The starting design was a 63-residue minibinder that lay with two helices against its target, a dimeric alpha-beta barrel protein from Syntrophomonadaceae. All structures and outcomes described here are computed predictions that have not been tested by experiment.

Target sequence: MIVITAIFKSKPGQEKELEEVLKTIIPKVQEEEGTVRYTLHRAKGDPGQFMFYEMYKDKAALDYHGSTPYFKEFSAQIAGLLEAKPQITIYEEIASI

Starting binder sequence: SEEEEKKKEMYYALAFFLNFRAITKVLKENDEGDDDEEELDKKIKKAMEAAEKEAEEIVAAAQ

Backbone model:
Amino acid sequence: MIVITAIFKSKPGQEKELEEVLKTIIPKVQEEEGTVRYTLHRAKGDPGQFMFYEMYKDKAALDYHGSTPYFKEFSAQIAGLLEAKPQITIYEEIASI
Amino acid sequence: SEEEEKKKEMYYALAFFLNFRAITKVLKENDEGDDDEEELDKKIKKAMEAAEKEAEEIVAAAQ
């Protein structure tokens, strides 16, 4: 399992617009065989900050997601809405329930 | 200016896209799993930094 978080921060006044664009990729990702989880979160107390929690079966699944035309399109669609460079972190799962 | 703002917007989108692809590339290059965790962590960090620099260069070359 490979875990990624992607954090996005909207420009002031574009919080709802960014949220709506971020939502649009989820149905497309749902069709990916190797994507186990793809969850959008809104930060409490920090307007316009959002986080995707992403879980992939393996590196092939991760590569597939990043290679799709809709991921490239998504990346372009968010361009005008961002206040900062999105933060991507890859995680190793250490423990779970 | 509008031009500088457009360049920042291009940079944010490119950096996001290229950072994601850079992680994948490092993981595929570690296909046999020979690197220990510390070496892999360093490679990922370097690859993401290089992707961000590439995004800067692409934006600078775009009028």
């Amino acid at each position: 399992m490979i875990v990624i978080t992607a954090i996005f921060k909207s420009k002031p006044g574009q919080e709802k617009e960014l949220e709506e664009v971020l939502k649009t990729i989820i149905p497309k990702v749902q069709e990916e065989e190797g994507t186990v989880r793809y969850t959008l979160h809104r930060a409490k107390g920090d307007p316009g900050q959002f986080m995707f929690y992403e879980m992939y079966k393996d590196k092939a699944a991760l590569d597939y997601h990043g290679s799709t035309p809709y991921f490239k399109e998504f990346s372009a669609q968010i361009a005008g809405l961002l206040e900062a460079k999105p933060q991507i972190t890859i995680y190793e799962e250490i423990a779970s329930i | 200016s509008e031009e500088e703002e457009k360049k920042k917007e291009m940079y944010y989108a490119l950096a996001f896209f290229l950072n994601f692809r850079a992680i994948t590339k490092v993981l595929k290059e570690n296909d046999e799993g020979d690197d220990d965790e510390e070496e892999l962590d360093k490679k990922i960090k370097k690859a993401m930094e290089a992707a961000e620099k590439e995004a800067e260069e692409i934006v600078a070359a775009a009028q």

Binder helix 1 made most of the contacts. Its F16, F17 and F20 gathered around target F71 on a largely hydrophobic surface, while its Y12 lay along the target loop from L82 to K85. On the flanks, binder E5 and E9 formed salt bridges with target K11, and binder R21 and K28 with target D63. From helix 2, I44, M48 and E52 met target I90, I88 and K85, respectively. Each variant was compared with the parent sequence, meaning the best design so far, and its changes were kept only if it scored higher.

F16N+F20N scored far below the parent sequence. Binder F16 had reached target F8, F71, F74, I78 and I88, among others, while binder F20 spanned a patch including target I4, L62 and F71. N16 hydrogen-bonded to target S75 but gave up much of that packing, and N20 retained only target F71. Small polar amides were probably poor substitutes for rings on so nonpolar a surface.

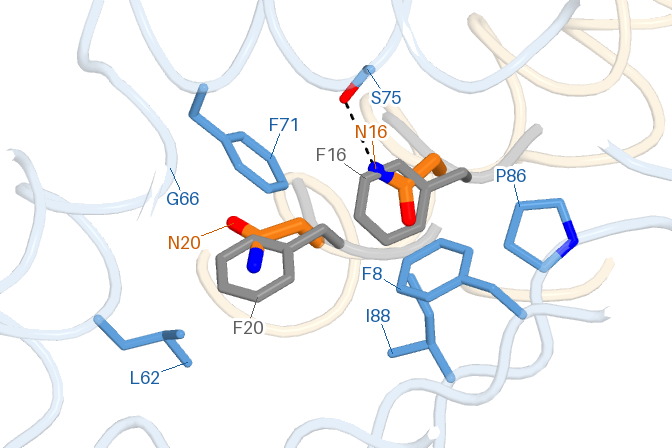
Binder F16N+F20N, with old side chains in gray and new ones in orange, among target residues in blue, including F8, L62, F71 and S75. Throughout, dashed lines are the polar contacts of just the one model drawn; the text counts only contacts that most of the models share.

F16M+R21T underperformed the parent sequence in silico. Methionine, flexible and hydrophobic, reached the same target residues as binder F16. The short T21, however, lost arginine's salt bridge to target D63, its hydrogen bond to S67 and its contact with G66. Either those losses or a looser fit without the ring could explain the decline.

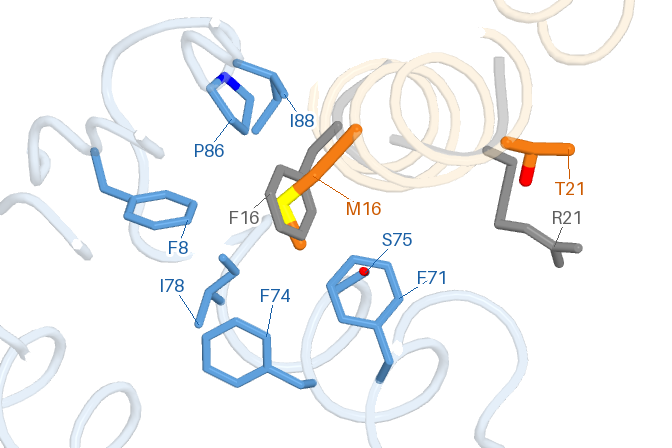
Binder F16M+R21T, with target residues including F8, F71, F74 and I88.

Y12Q+I23G scored below the parent sequence. Glutamine stayed on the target loop but lost tyrosine's contact with target E83, including a backbone hydrogen bond. Further along helix 1, glycine only grazed target I90, where isoleucine had rested. Glycine also tends to destabilize helices, though the two changes' effects could not be separated.

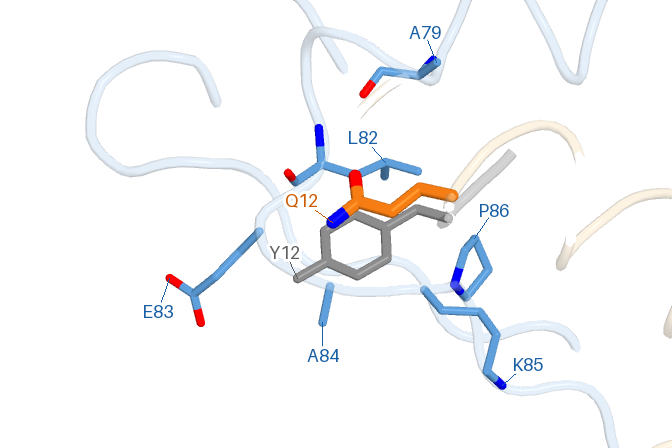
Binder Y12Q beside target A79 and L82 through P86.

With Y11R+E37M, the design fell far below the parent sequence. Binder Y11 had lain against target K85, whereas arginine found no lasting partner. In helix 2, methionine removed a negative charge near target E92 but hardly met that residue. Binder F16 and F20 also lost target I78 and I88, respectively, suggesting a wider disturbance that outweighed any relief of repulsion.

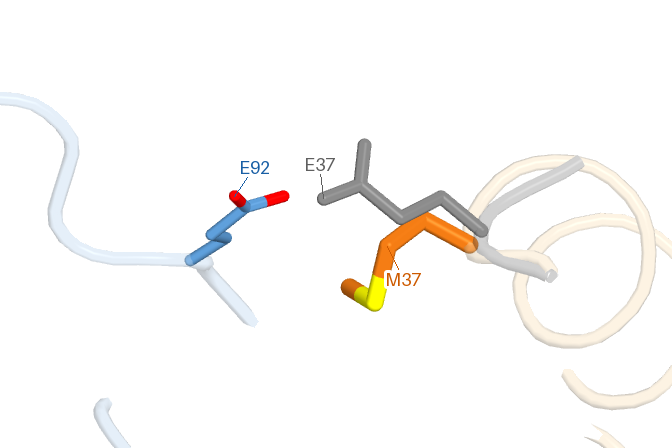
Binder E37M near target E92.

E9W+F20P underperformed the parent sequence by a wide margin in silico. Binder E9 had paired with target K11, and binder F20 had occupied the hydrophobic center. The variant could not be placed reliably on the target, so its contacts are unknown. Proline lacks the backbone hydrogen that a helix needs and may have distorted helix 1, although the bulky tryptophan could also have contributed.

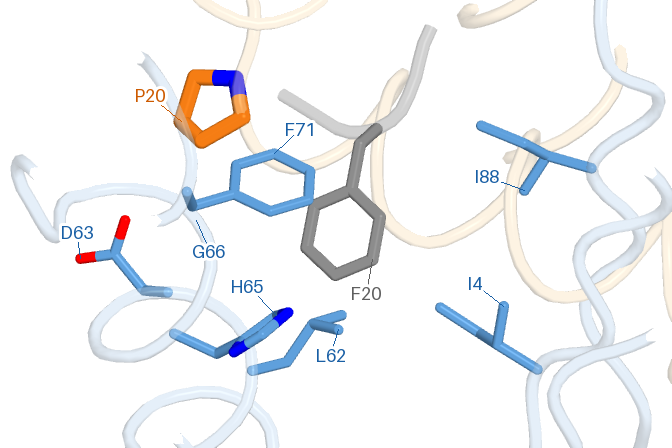
Binder F20P laid onto the parent sequence's pose, with target residues including I4, L62, F71 and I88.

R21Q+E37R scored about level with the parent sequence. Glutamine exchanged arginine's links to target D63 and S67 for a hydrogen bond to the backbone of target G66. Meanwhile, binder R37 turned a like-charge encounter with target E92 into a salt bridge. A loss and a gain may have cancelled, or both may have mattered little.

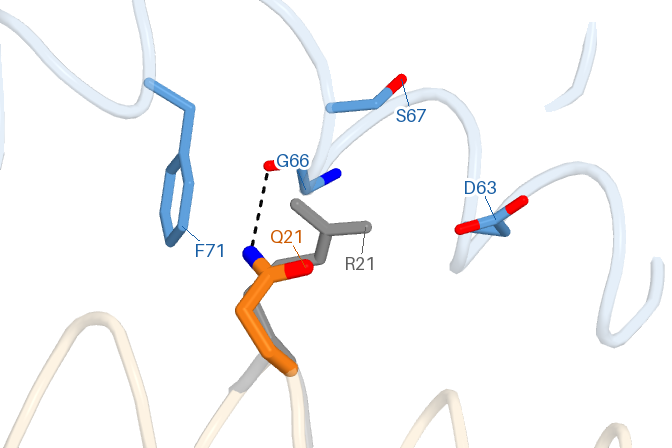
Binder R21Q with target D63, G66, S67 and F71.

E5T+Y12D made no appreciable difference in silico. Threonine gave up the salt bridge from binder E5 to target K11. Aspartate covered less of the target loop than tyrosine but hydrogen-bonded to the backbone of target K85, while binder K8 bonded to that of target E83. These polar links may have compensated for the missing ring.

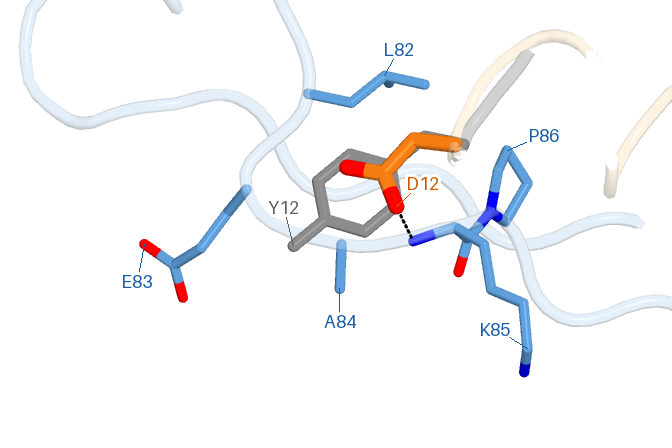
Binder Y12D along target L82 through P86.

E9D+E52D scored above the parent sequence. Each change shortened an acidic side chain by one carbon. Binder D9 kept the salt bridge to target K11 and the contact with G80, though not with A79, and binder D52 still paired with target K85. Shorter side chains might sacrifice less freedom on pairing, but the contacts did not explain the gain. Both changes entered the parent sequence.

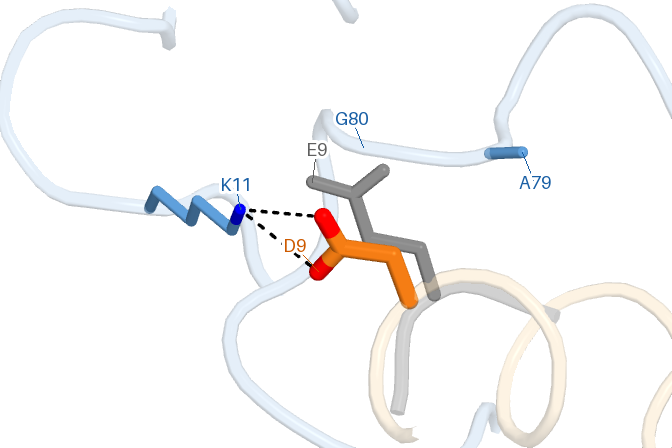
Binder E9D with target K11, A79 and G80.

A15L+I44L scored far below this new parent sequence. Binder L15 touched target K85 as alanine had, and binder L44 met target I90 as isoleucine had. Elsewhere, binder Y11 lost target K85, binder L27 lost target I90, and binder R21 lost a hydrogen bond to the backbone of target D63. Added bulk or altered branching may have shifted how the helices sat.

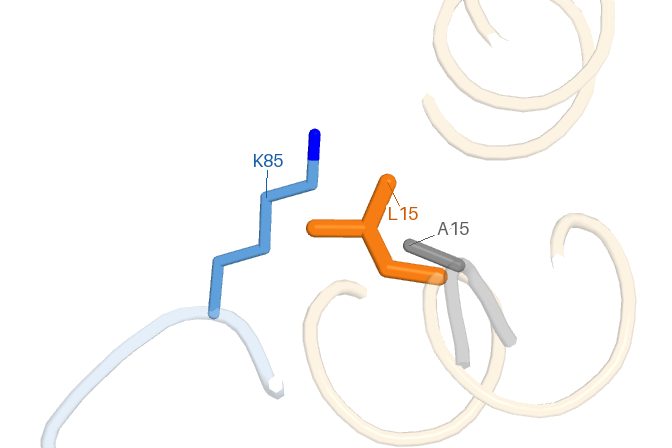
Binder A15L beside target K85.

In silico, K6R+Y12W underperformed the parent sequence. Neither residue at binder position 6 engaged the target steadily, and tryptophan covered the same loop residues as tyrosine. Binder Y11, L27 and M48 lost their respective contacts with target K85, I90 and I88. The larger ring may have displaced the binder, but it was not tested alone.

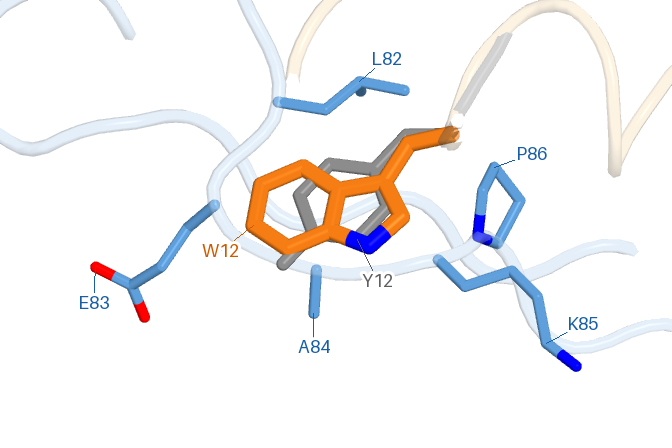
Binder Y12W against target L82 through P86.

F17E+D31Y came in below the parent sequence. Binder F17 had rested on target F71, K72 and S75, whereas glutamate offered only a salt bridge to K72. In the binder's loop, tyrosine made the opposite trade, replacing a salt bridge to target K59 with packing. Uncovering the nonpolar target F71 was one plausible cost.

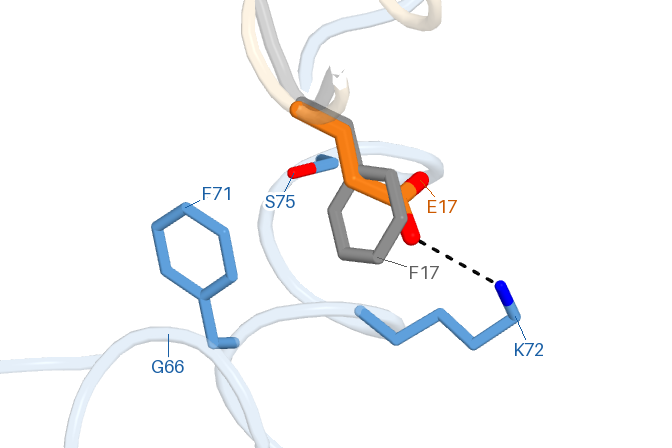
Binder F17E with target G66, F71, K72 and S75.

F20L+I23F scored below the parent sequence. Of the broad patch under binder F20, leucine held only target F71. One helical turn away, the new F23 reached target I4, L62, I88 and I90, where isoleucine had made only glancing contact. A ring at position 23 apparently could not stand in for one at position 20.

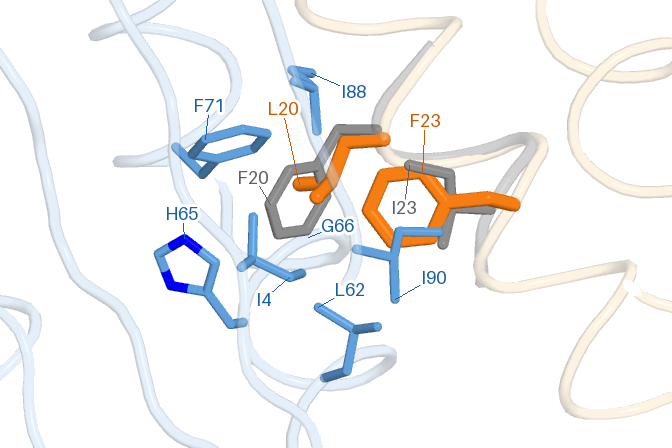
Binder F20L+I23F among target residues including I4, L62, F71 and I90.

D9Q+I44L roughly matched the parent sequence in silico. Glutamine traded the salt bridge with target K11 for hydrogen bonds to the backbone of target G80, L81 and L82, while binder L44 kept target I90. Because I44L was tolerated here, A15L was the likelier cause of the earlier large drop, unless Q9 masked a cost.

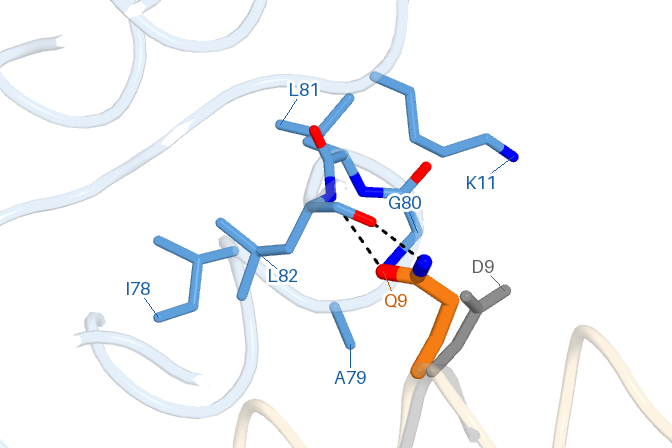
Binder D9Q with target K11 and I78 through L82.

A13G+T24A outperformed the parent sequence in silico. Both changes trimmed the target-facing side of helix 1. Binder A13 had rested on target A79, which glycine only brushed. Binder A24 kept threonine's contact with target D63 and added L62, and binder F20 now reached target Y56. Smaller side chains may have let the helix settle closer, although neither change can be credited alone. Both were carried into the parent sequence.

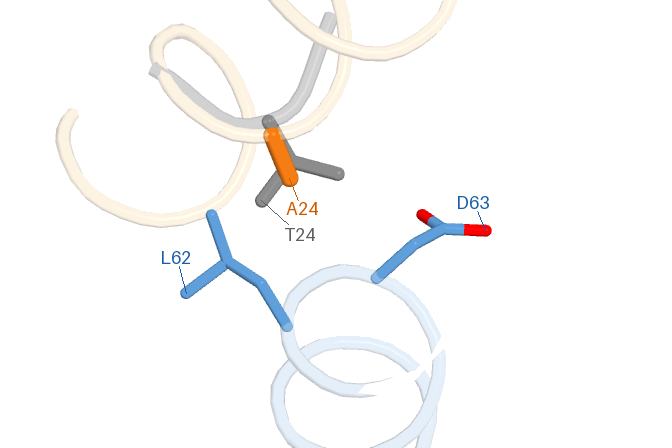
Binder T24A beside target L62 and D63.

F17L+D31E scored on a par with the updated parent sequence. Leucine preserved phenylalanine's contacts with target F71 and K72 but not S75, suggesting that a smaller hydrophobic side chain could serve here. In the binder's loop, D31 no longer had a steady partner, and glutamate only skimmed target K59.

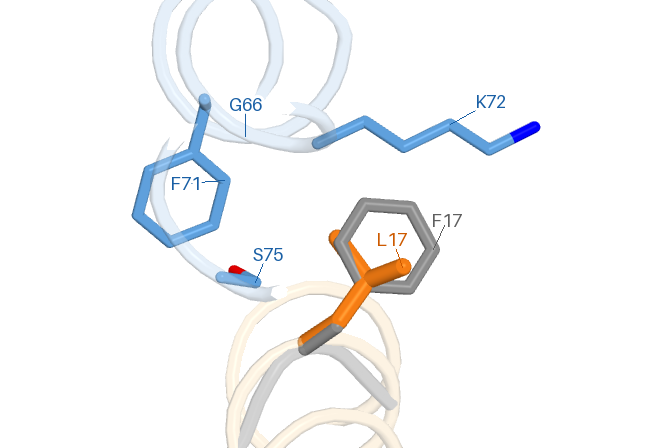
Binder F17L with target G66, F71, K72 and S75.

G13W+F16V scored far below the parent sequence. Unlike glycine, tryptophan pressed against target K72, S75 and A76, but valine lost the reach of binder F16 to target F8, F74 and I78. Binder F17 also left target F71, and binder D9 lost its salt bridge to target K11. The large ring may have propped up the helix while valine left the hydrophobic site underfilled.

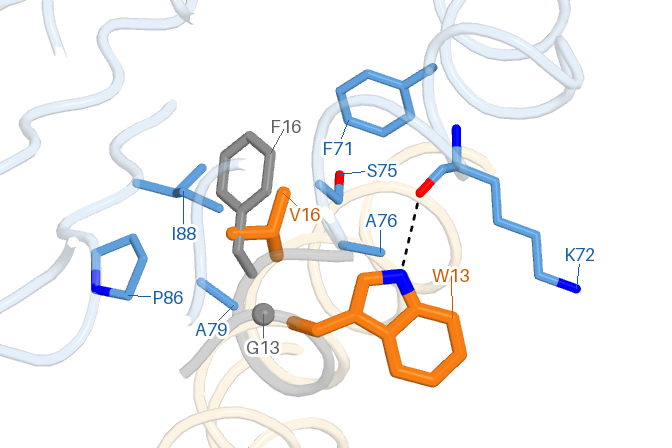
Binder G13W+F16V with target residues including F71, K72, S75, A76 and I88.

The best design overall carried E9D+A13G+T24A+E52D. It scored above the starting design, and its interface was predicted with confidence.

Final binder sequence: SEEEEKKKDMYYGLAFFLNFRAIAKVLKENDEGDDDEEELDKKIKKAMEAADKEAEEIVAAAQ

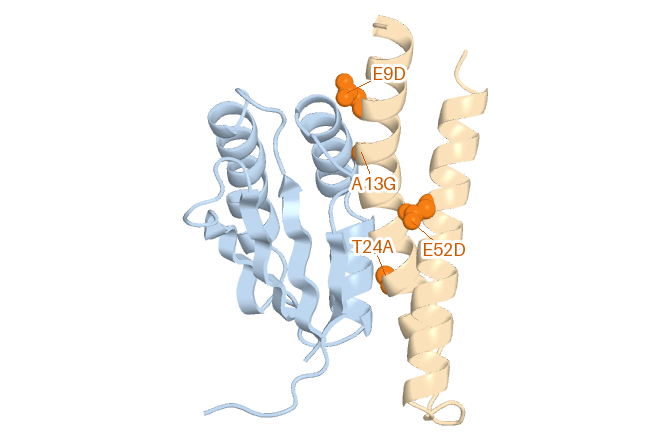
The whole final complex, with the target in pale blue, the binder in pale orange and side chains that differ from the start as orange spheres.

For this target, the predictions favor a helix that presents phenylalanines at binder positions 16 and 20 to the hydrophobic surface around target F71, supported by phenylalanine or leucine at 17. They favor small residues at binder positions 13, 15 and 24, tyrosine at 11 against target K85, and nonpolar side chains at binder positions 23, 27, 44 and 48 over target I88 and I90.

At the edges, the best model paired binder D9 and D52 with target K11 and K85, and binder R21 and K28 with target D63. Binder Y12 lay along the target loop, although positions 9, 12 and 21 each accepted an alternative that hydrogen-bonded to the target backbone. Since all changes came in pairs, these preferences remain inferences. The predictions argue against smaller or polar replacements for binder F16 and F20, proline within helix 1, and extra bulk where that helix lies close to the target.